The binder covered a surface made of one helix face, the strands beside it and a neighboring loop, where nonpolar side chains lay among charged ones and exposed backbone. This surface belonged to an IclR family transcriptional regulator from Pseudorhizobium, and the binder was a 65-residue minibinder that met it with two helices.

Target sequence: MPIDYCLDPHQPVKATPPGSVYAEQFDLMRECDRMLVRLAEETRETAQMCLLEGNKYTVAMMREGLRPFRISASIGELVSIPWTASGRLLLAHLSDQEILDFIPAEDFVLPNGERLDPREFTAQVRKASQDGYFTFNSVVENFTHCFAAPIHRADGVCIATLCLVAPREDGLRNLDGYLASLTRASREISEKLGFHNSSGAANSSFQG

Starting binder sequence: PKFKLTEEEREAVEEIIRAAYLAYDDSLSFVYKNVPDKELRKALQKAAYPLLRKAIEILEGILEG

Structure prediction before any mutation:
């Protein structure tokens, strides 16, 4: 991942140590790509790996499910962070005020013209961080339901998300199963990066 | 199995895979930083991403034999 002008406009050096930048990003992209294949196979829905680019959101990689492609977000688009499920996860390491300073004020205007209260957005960030996922009906493509789960570096910072995009009714019908597949995939990647989620940690040894 | 790789040959394939992902990540960042035209950015990513997909498919196939 590029070091200074693409990843983290207000903390670019802190996010990636100079001596290991390319090795860490290579592992992340490869592991995410493998998980996108698995997710698309398990759910039959479009799976995406998503990042921040400047103060916007972008889809970096995707694997298409069996659905018509017209419901998938396009690679190469820069999207306002509040419009996305991933936006509730990618900024969790920032304070509420830092989030509000990071996101342009106009980006809280949704595609339908309504304005999302920035304090409601930050409350959603706090809850999504506690839940370990976020899901909503897309405000960009109103026929779809979006699911996001965080990929954490060892220090707990969410550096990317895995996402599923499904037709609204199918997404709601399969909510628990899709969330289980998605959060398992993101946790596996996070664990390979050295992250250990403390919730339930006392019981994790049962798996062997 | 298509190839019987030595340890050094396997490492060589792994390095090419790492380079392919790195090149894609770098190109994504470069395009977003330096290409202000939204339609051109979209077109460039639409060209670049299938190249990554094809390269990885071939290289992973070589590792599996």
């Amino acid at each position: 991942m590029p070091i200074d002008y693409c990843l983290d406009p207000h903390q670019p050096v802190k996010a990636t140590p100079p001596g290991s930048v390319y090795a860490e990003q290579f592992d992340l992209m490869r592991e995410c790509d493998r998980m996108l294949v698995r997710l698309a196979e398990e759910t039959r829905e479009t799976a995406q790996m998503c990042l921040l680019e400047g103060n916007k959101y972008t889809v970096a990689m995707m694997r298409e499910g069996l659905r018509p492609f017209r419901i998938s977000a396009s690679i190469g688009e820069l999207v306002s962070i509040p419009w996305t499920a991933s936006g509730r996860l990618l900024l969790a390491h920032l304070s509420d005020q830092e989030i509000l300073d990071f996101i342009p004020a106009e980006d809280f205007v949704l595609p339908n013209g309504e304005r999302l209260d920035p304090r409601e957005f930050t409350a959603q960030v706090r809850k999504a961080s506690q839940d370990g996922y976020f899901t909503f009906n897309s405000v960009v493509e109103n026929f779809t339901h979006c699911f996001a789960a965080p990929i954490h570096r060892a220090d707990g910072v969410c550096i990317a998300t895995l996402c599923l995009v499904a037709p609204r009714e199918d997404g709601l019908r399969n909510l628990d199963g899709y969330l289980a597949s998605l959060t398992r995939a993101s946790r596996e990647i996070s664990e390979k990066l050295g992250f250990h989620n403390s919730s339930g940690a006392a019981n994790s040894s049962f798996q062997g | 199995p298509k190839f019987k790789l030595t340890e050094e040959e396997r490492e060589a394939v792994e390095e090419i895979i790492r380079a392919a992902y790195l090149a894609y990540d770098d190109s994504l960042s470069f395009v977003y930083k330096n290409v202000p035209d939204k339609e051109l950015r979209k077109a460039l990513q639409k060209a670049a991403y299938p190249l990554l997909r094809k390269a990885i498919e071939i290289l992973e196939g070589i590792l599996e034999g």

Binding was never measured, and every structure and outcome described here was a computational prediction.

In the starting design, Glu14, Ile17, Arg18 and Tyr21 of binder helix 1 faced the target stretch bearing Phe26, Met29, Arg30 and Asp33. Farther along, binder Tyr24, Leu28 and Tyr32 reached the target strands at Glu53, Thr58 and Ala60. Helix 2 placed Lys42, Gln45 and Tyr49 along the target loop from Ile75 to Glu77, while its Arg53 and Glu60 paired with target Asp33 and Arg30, respectively. Each variant was made from the running best, initially this design, and compared with it.

Glu60Tyr, in helix 2, was predicted to be strongly deleterious. The glutamate had formed a salt bridge with target Arg30, and with tyrosine in its place the binder could no longer be positioned with confidence. Replacing an acid with a bulky, neutral ring probably suited the surroundings of that arginine poorly, although the effects of charge and size could not be separated. The starting design was kept.

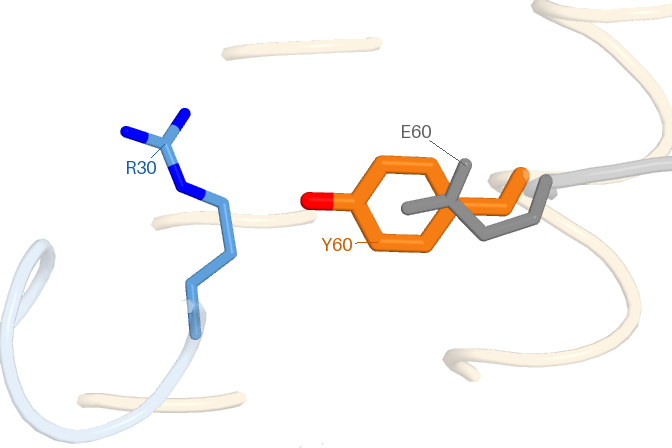
Binder change Glu60Tyr beside target Arg30, with the old side chain in gray, the new one in orange and the target in blue. These views use one predicted model apiece and draw its polar contacts as dashes; a bond that most other predictions lack is treated as absent in the text.

Ala19Gly, in helix 1, was predicted to be neutral. Neither residue made a steady contact with the target. Glycine generally favors a helix less than alanine does, but any such cost went undetected here, and the change was not carried forward.

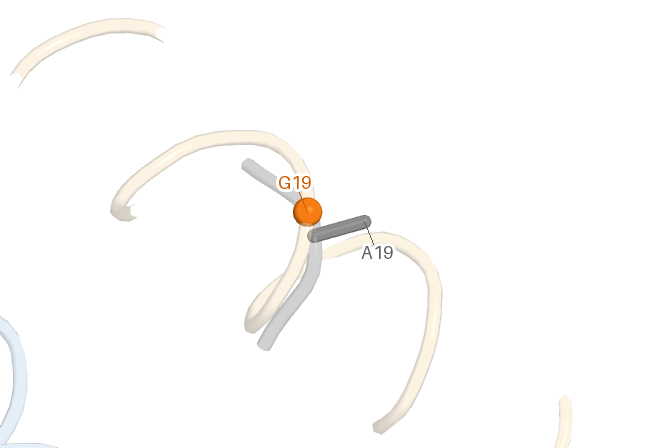
Binder change Ala19Gly, with no target residue near enough to be drawn.

The combination of Asp25Gly, Lys42Tyr and Arg53Asn left predicted affinity about the same. In helix 2, Lys42 had formed a salt bridge with target Glu77, and Arg53 one with target Asp33, while Asp25 in helix 1 had only grazed target Gln25 and Met29. The variant sat on the target differently, with Gly25 brushing target Phe69 and Phe143, Tyr42 brushing target Arg168, and Asn53 brushing target Asp170 and Arg173. Because the binder had moved, the similar outcome did not show that the salt bridges were dispensable at the original site. The variant was set aside.

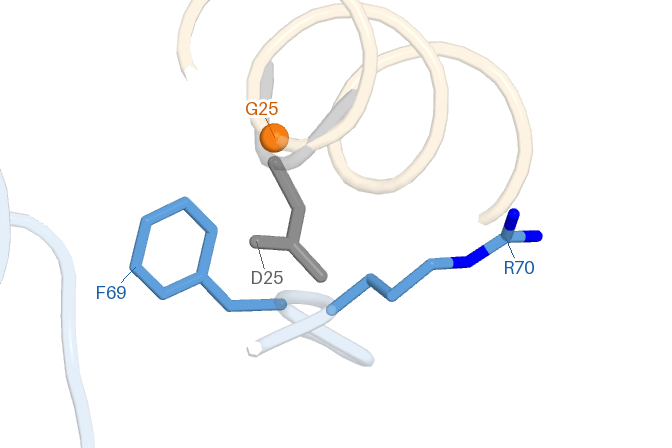
Binder change Asp25Gly near target Phe69 and Arg70, with the old binder superimposed on the new pose.

Ile17Leu, Tyr24Arg and Tyr49Glu together produced a large predicted loss. Binder Ile17 had rested against target Arg30, and Tyr24 had hydrogen-bonded to the backbone of target Ala60. Binder Tyr49 had lain against target Met61 and Ile75 while bonding to the backbone of Met62. No reliable arrangement emerged for the variant. Exchanging two aromatic rings for charged groups beside a largely nonpolar patch was a plausible cause, but no single change could be blamed, and none was kept.

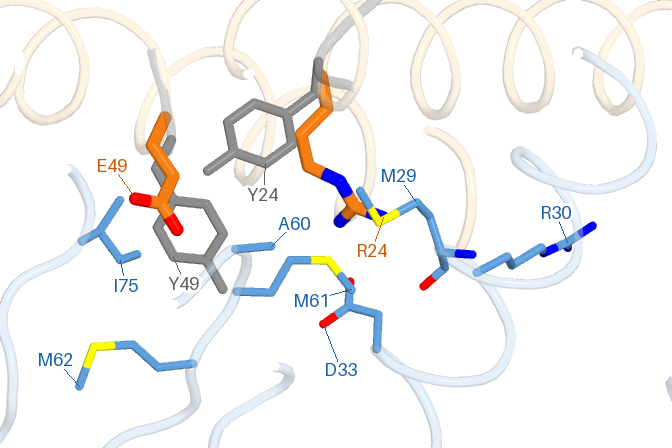
Binder changes Tyr24Arg and Tyr49Glu, overlaid on the earlier design's pose, with target Met29, Ala60, Met61, Met62 and Ile75 among the residues drawn.

A variant carrying Leu28Arg, Tyr32Phe and Lys33Glu, all in helix 1, was predicted to bind more tightly. Arg28 kept the leucine's contact with target Ala60 and added a salt bridge to target Glu53, showing how arginine can offer both an aliphatic stem and a charged tip. Phe32 stayed against target Glu53, Thr58, Gly76 and Leu78, without the tyrosine's hydrogen bonds to Thr58 and Gly76. Binder Lys33 had been in marginal contact with target Glu53, whereas Glu33 had no steady partner. Elsewhere, binder Ile17 lost contact with target Phe26. The new salt bridge may have contributed, although the changes were not tested separately. All three entered the running best.

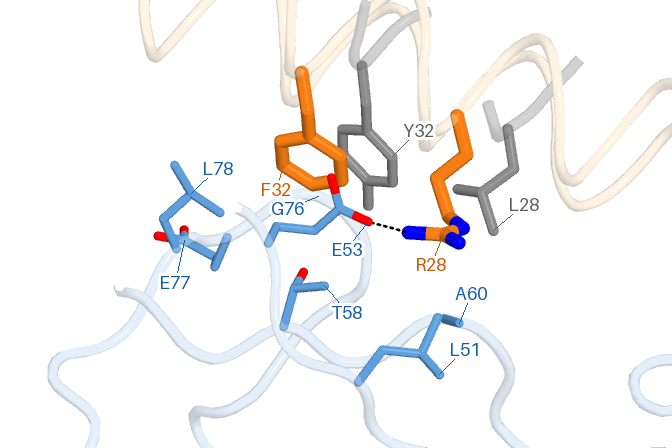
Binder changes Tyr32Phe and Leu28Arg with target Leu51, Glu53, Thr58, Ala60, Gly76, Glu77 and Leu78.

With Glu14Ala, in helix 1, predicted affinity was essentially unchanged. The glutamate's salt bridge to target Arg30 disappeared, and the alanine made no lasting contact. That ion pair apparently contributed little, perhaps because binder Glu60 also offered the arginine a countercharge. The running best retained Glu14.

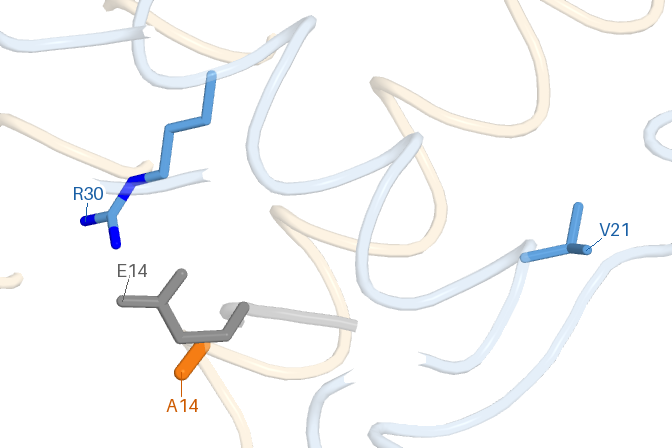
Binder change Glu14Ala with target Val21 and Arg30.

Tyr21Asn, also in helix 1, was far inferior by the score. The tyrosine had lain across Met29, Arg30 and Asp33 of the target helix and hydrogen-bonded to Asp33, whereas the placement of the variant was uncertain. Asparagine can form hydrogen bonds too, but it probably lacked the reach and broad surface needed to span these residues. Tyr21 stayed.

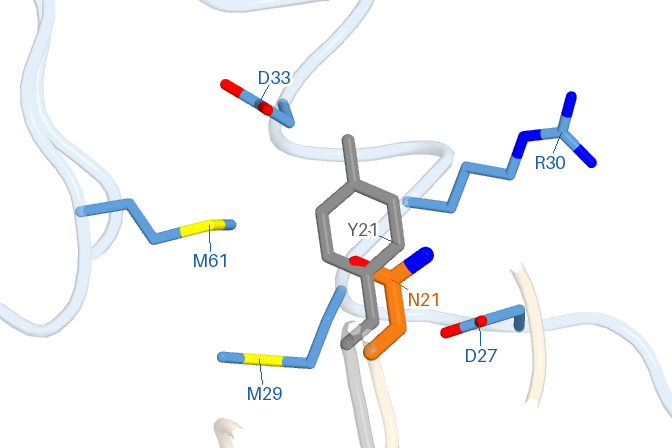
Binder change Tyr21Asn, overlaid on the earlier design's pose, with target Asp27, Met29, Arg30, Asp33 and Met61.

For Ile17Glu, one helical turn away, predicted affinity was much lower. The isoleucine had packed against target Arg30, and the glutamate variant yielded no trustworthy complex. An acid might seem a natural partner for arginine, but the result suggested that this position needed nonpolar contact with the arginine's carbon chain, where a carboxylate would be costly to remove from water. The change was discarded.

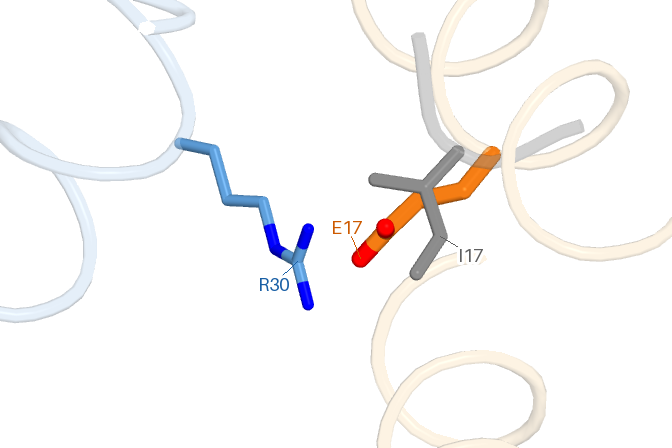
Binder change Ile17Glu beside target Arg30.

Three changes in helix 2, Tyr49His, Arg53Gln and Glu60Asp, were jointly predicted to be beneficial. His49 preserved the contacts with target Met61 and Ile75 and the hydrogen bond to the Met62 backbone, and it also packed against Met62. Binder Arg53 had paired with target Asp33 but lay close to the like charge of target Arg63. Gln53 gave up that salt bridge, remained against Arg63 and formed its own hydrogen bond to the Met62 backbone. The shorter Asp60 scarcely reached target Arg30, whereas Glu60 in the running best had bridged to both Arg30 and Arg34 of the target.

Relief of repulsion and added backbone bonding may together have outweighed the lost ion pairs. The outcome also suggested that the earlier Glu60Tyr result reflected more than a missing salt bridge. This variant became the running best.

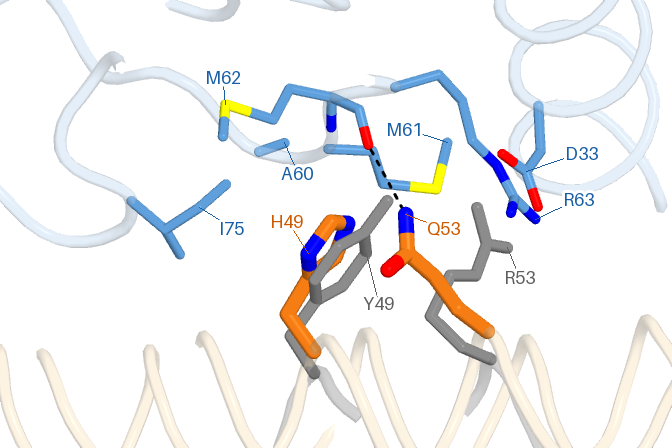
Binder changes Tyr49His and Arg53Gln with target Asp33, Ala60, Met61, Met62, Arg63 and Ile75.

A binder with Leu22Ile, His49Ala and Leu63Phe was predicted to bind much more weakly. Leu22 in helix 1 and Leu63 in helix 2 had only skimmed target Phe26 and Arg30, respectively, while His49 had engaged target Met61, Met62 and Ile75. The variant could not be placed reliably. Since alanine supplies neither a ring nor a side-chain hydrogen bond, position 49 was the likeliest source of the loss, though the other changes could have contributed. All three were dropped.

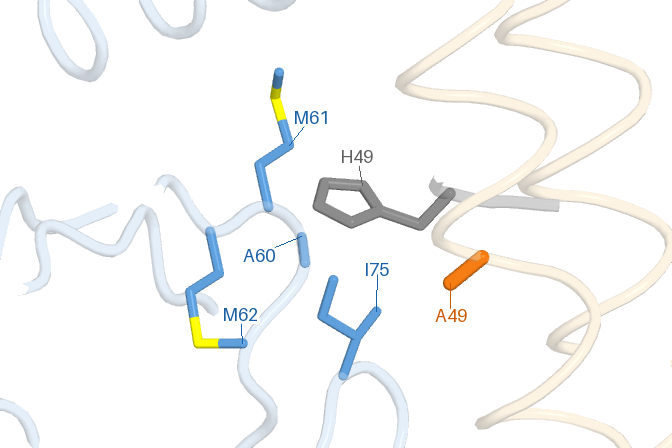
Binder change His49Ala with target Ala60, Met61, Met62 and Ile75.

Gln45Leu, in helix 2, gave a predicted gain. Both side chains lay against Gly76 of the target loop, so the contact differences arose elsewhere. Binder Arg41 gained a hydrogen bond to the backbone of target Gly76 and contact with target Leu78, while binder Arg18 lost contact with target Phe26. Leucine, being nonpolar and favorable to helices, may have seated this part of helix 2 better against the loop. The change was carried forward.

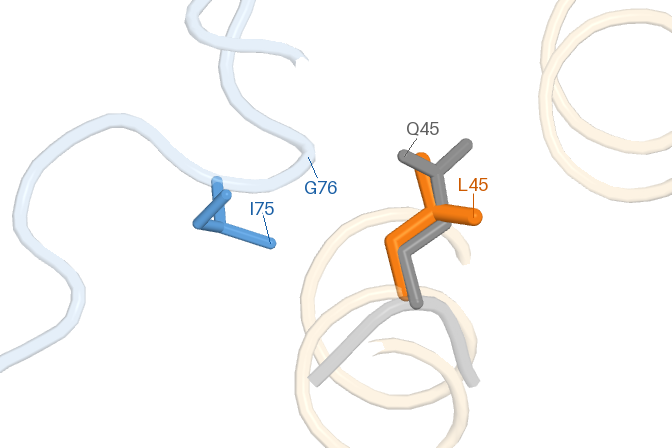
Binder change Gln45Leu with target Ile75 and Gly76.

Asp25Trp, in helix 1, was predicted to be deleterious. In the running best the aspartate rested against target Met29, and the tryptophan extended this contact to target Gln25 and Leu51. Binder Arg18 and Tyr21 regained target Phe26, and binder Asp60 formed a salt bridge with target Arg30. However, binder Glu14 lost its bridge to that arginine, and binder Tyr24 lost contact with target Met29. The large ring may have disturbed the fit of its neighbors, but the contacts did not clearly explain the loss. Asp25 was retained.

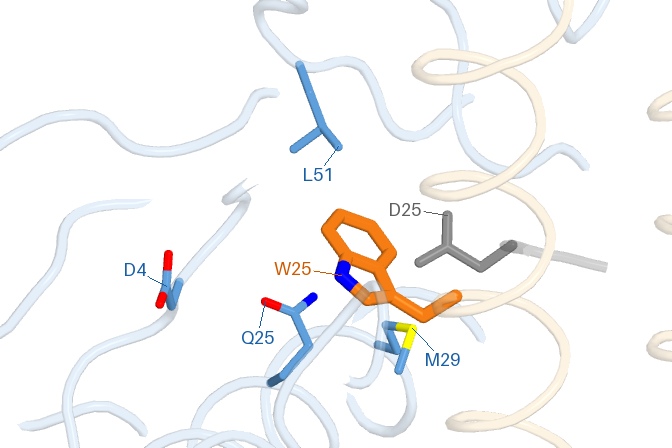
Binder change Asp25Trp with target Asp4, Gln25, Met29 and Leu51.

At the adjacent position, Tyr24Ile lowered predicted affinity. The isoleucine kept contact with target Met29 and added Met61, but could not reproduce the tyrosine's hydrogen bond to the target Ala60 backbone. At the target loop, binder Arg41 lost both Gly76 and Leu78, binder Leu45 shifted from Gly76 to Ile75, and binder Phe32 gained Glu77. Binder Gln53 also gained a hydrogen bond to target Asp33. Nonpolar contact alone thus seemed an incomplete substitute for a tyrosine that may have held the binder in register. The running best stood.

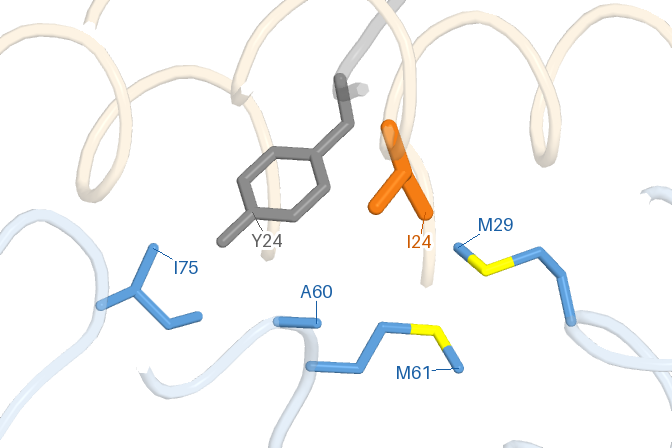
Binder change Tyr24Ile with target Met29, Ala60, Met61 and Ile75.

Tyr24Arg, combined with Arg41Val and Ile56Phe in helix 2, brought a large predicted loss. Tyr24 and Arg41 had hydrogen-bonded to the target backbone at Ala60 and Gly76, respectively, whereas Ile56 had made only glancing contact with target Asp33. No dependable binding mode was found for the variant. Valine could not have kept the arginine's side-chain hydrogen bond, and the ring beside target Met29 was also gone. Both variants containing Tyr24Arg fared very poorly, but each carried other changes, so its role remained an inference. The variant was not kept.

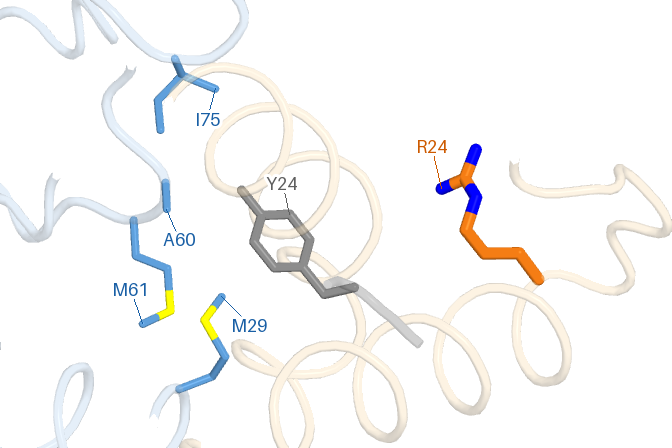
Binder change Tyr24Arg, overlaid on the earlier design's pose, with target Met29, Ala60, Met61 and Ile75.

Glu57Asp, in helix 2, was about equal to the running best by the score. The glutamate had no steady target contact, while the aspartate formed a salt bridge with target Arg63, and binder Arg18 and Tyr21 regained target Phe26. These additions brought no evident benefit, possibly because a peripheral ion pair gains little over interaction with water. The change was not adopted.

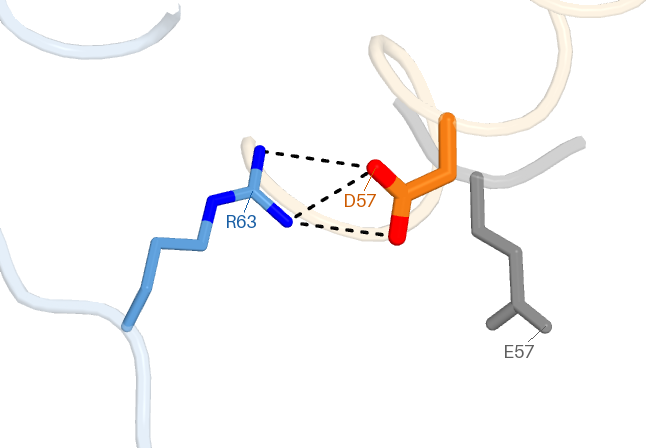
Binder change Glu57Asp beside target Arg63.

The best design overall was the one completed by Gln45Leu, which also carried Leu28Arg, Tyr32Phe, Lys33Glu, Tyr49His, Arg53Gln and Glu60Asp. It was predicted to bind far more tightly than the starting design, and its interface was modelled with confidence.

Final binder sequence: PKFKLTEEEREAVEEIIRAAYLAYDDSRSFVFENVPDKELRKALLKAAHPLLQKAIEILDGILEG

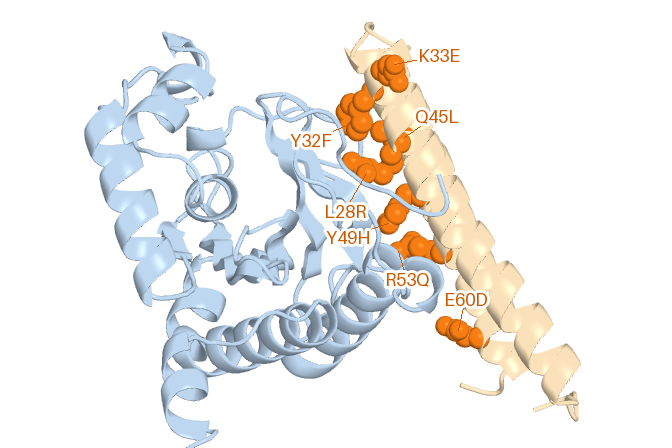
The whole final complex, with the target in pale blue, the binder in pale orange and the side chains that differ from the start as orange spheres.

Taken together, the predictions favored a binder that combined close packing with hydrogen bonds to the target's exposed backbone. On helix 1, single changes supported a nonpolar Ile17 against target Arg30, Tyr21 across the target helix, and Tyr24 bonded to the target Ala60 backbone. On helix 2, they supported leucine at position 45 against target Gly76, accompanied by Arg41 reaching the same loop. Evidence from grouped changes favored arginine at binder position 28 near target Glu53, an aromatic ring at 32, a hydrogen-bonding ring at 49 by target Met61 and Met62, and a neutral polar side chain at 53 beside target Arg63.

The predictions disfavored an acid at binder position 17, a short polar residue at 21, isoleucine at 24, and large aromatics at 25 or 60. With less certainty, they also disfavored arginine at 24 and alanine or glutamate at 49. Salt bridges from binder positions 14 and 57 made little difference, so preserving the central packing and backbone hydrogen bonds appeared more valuable than adding contacts at the edge.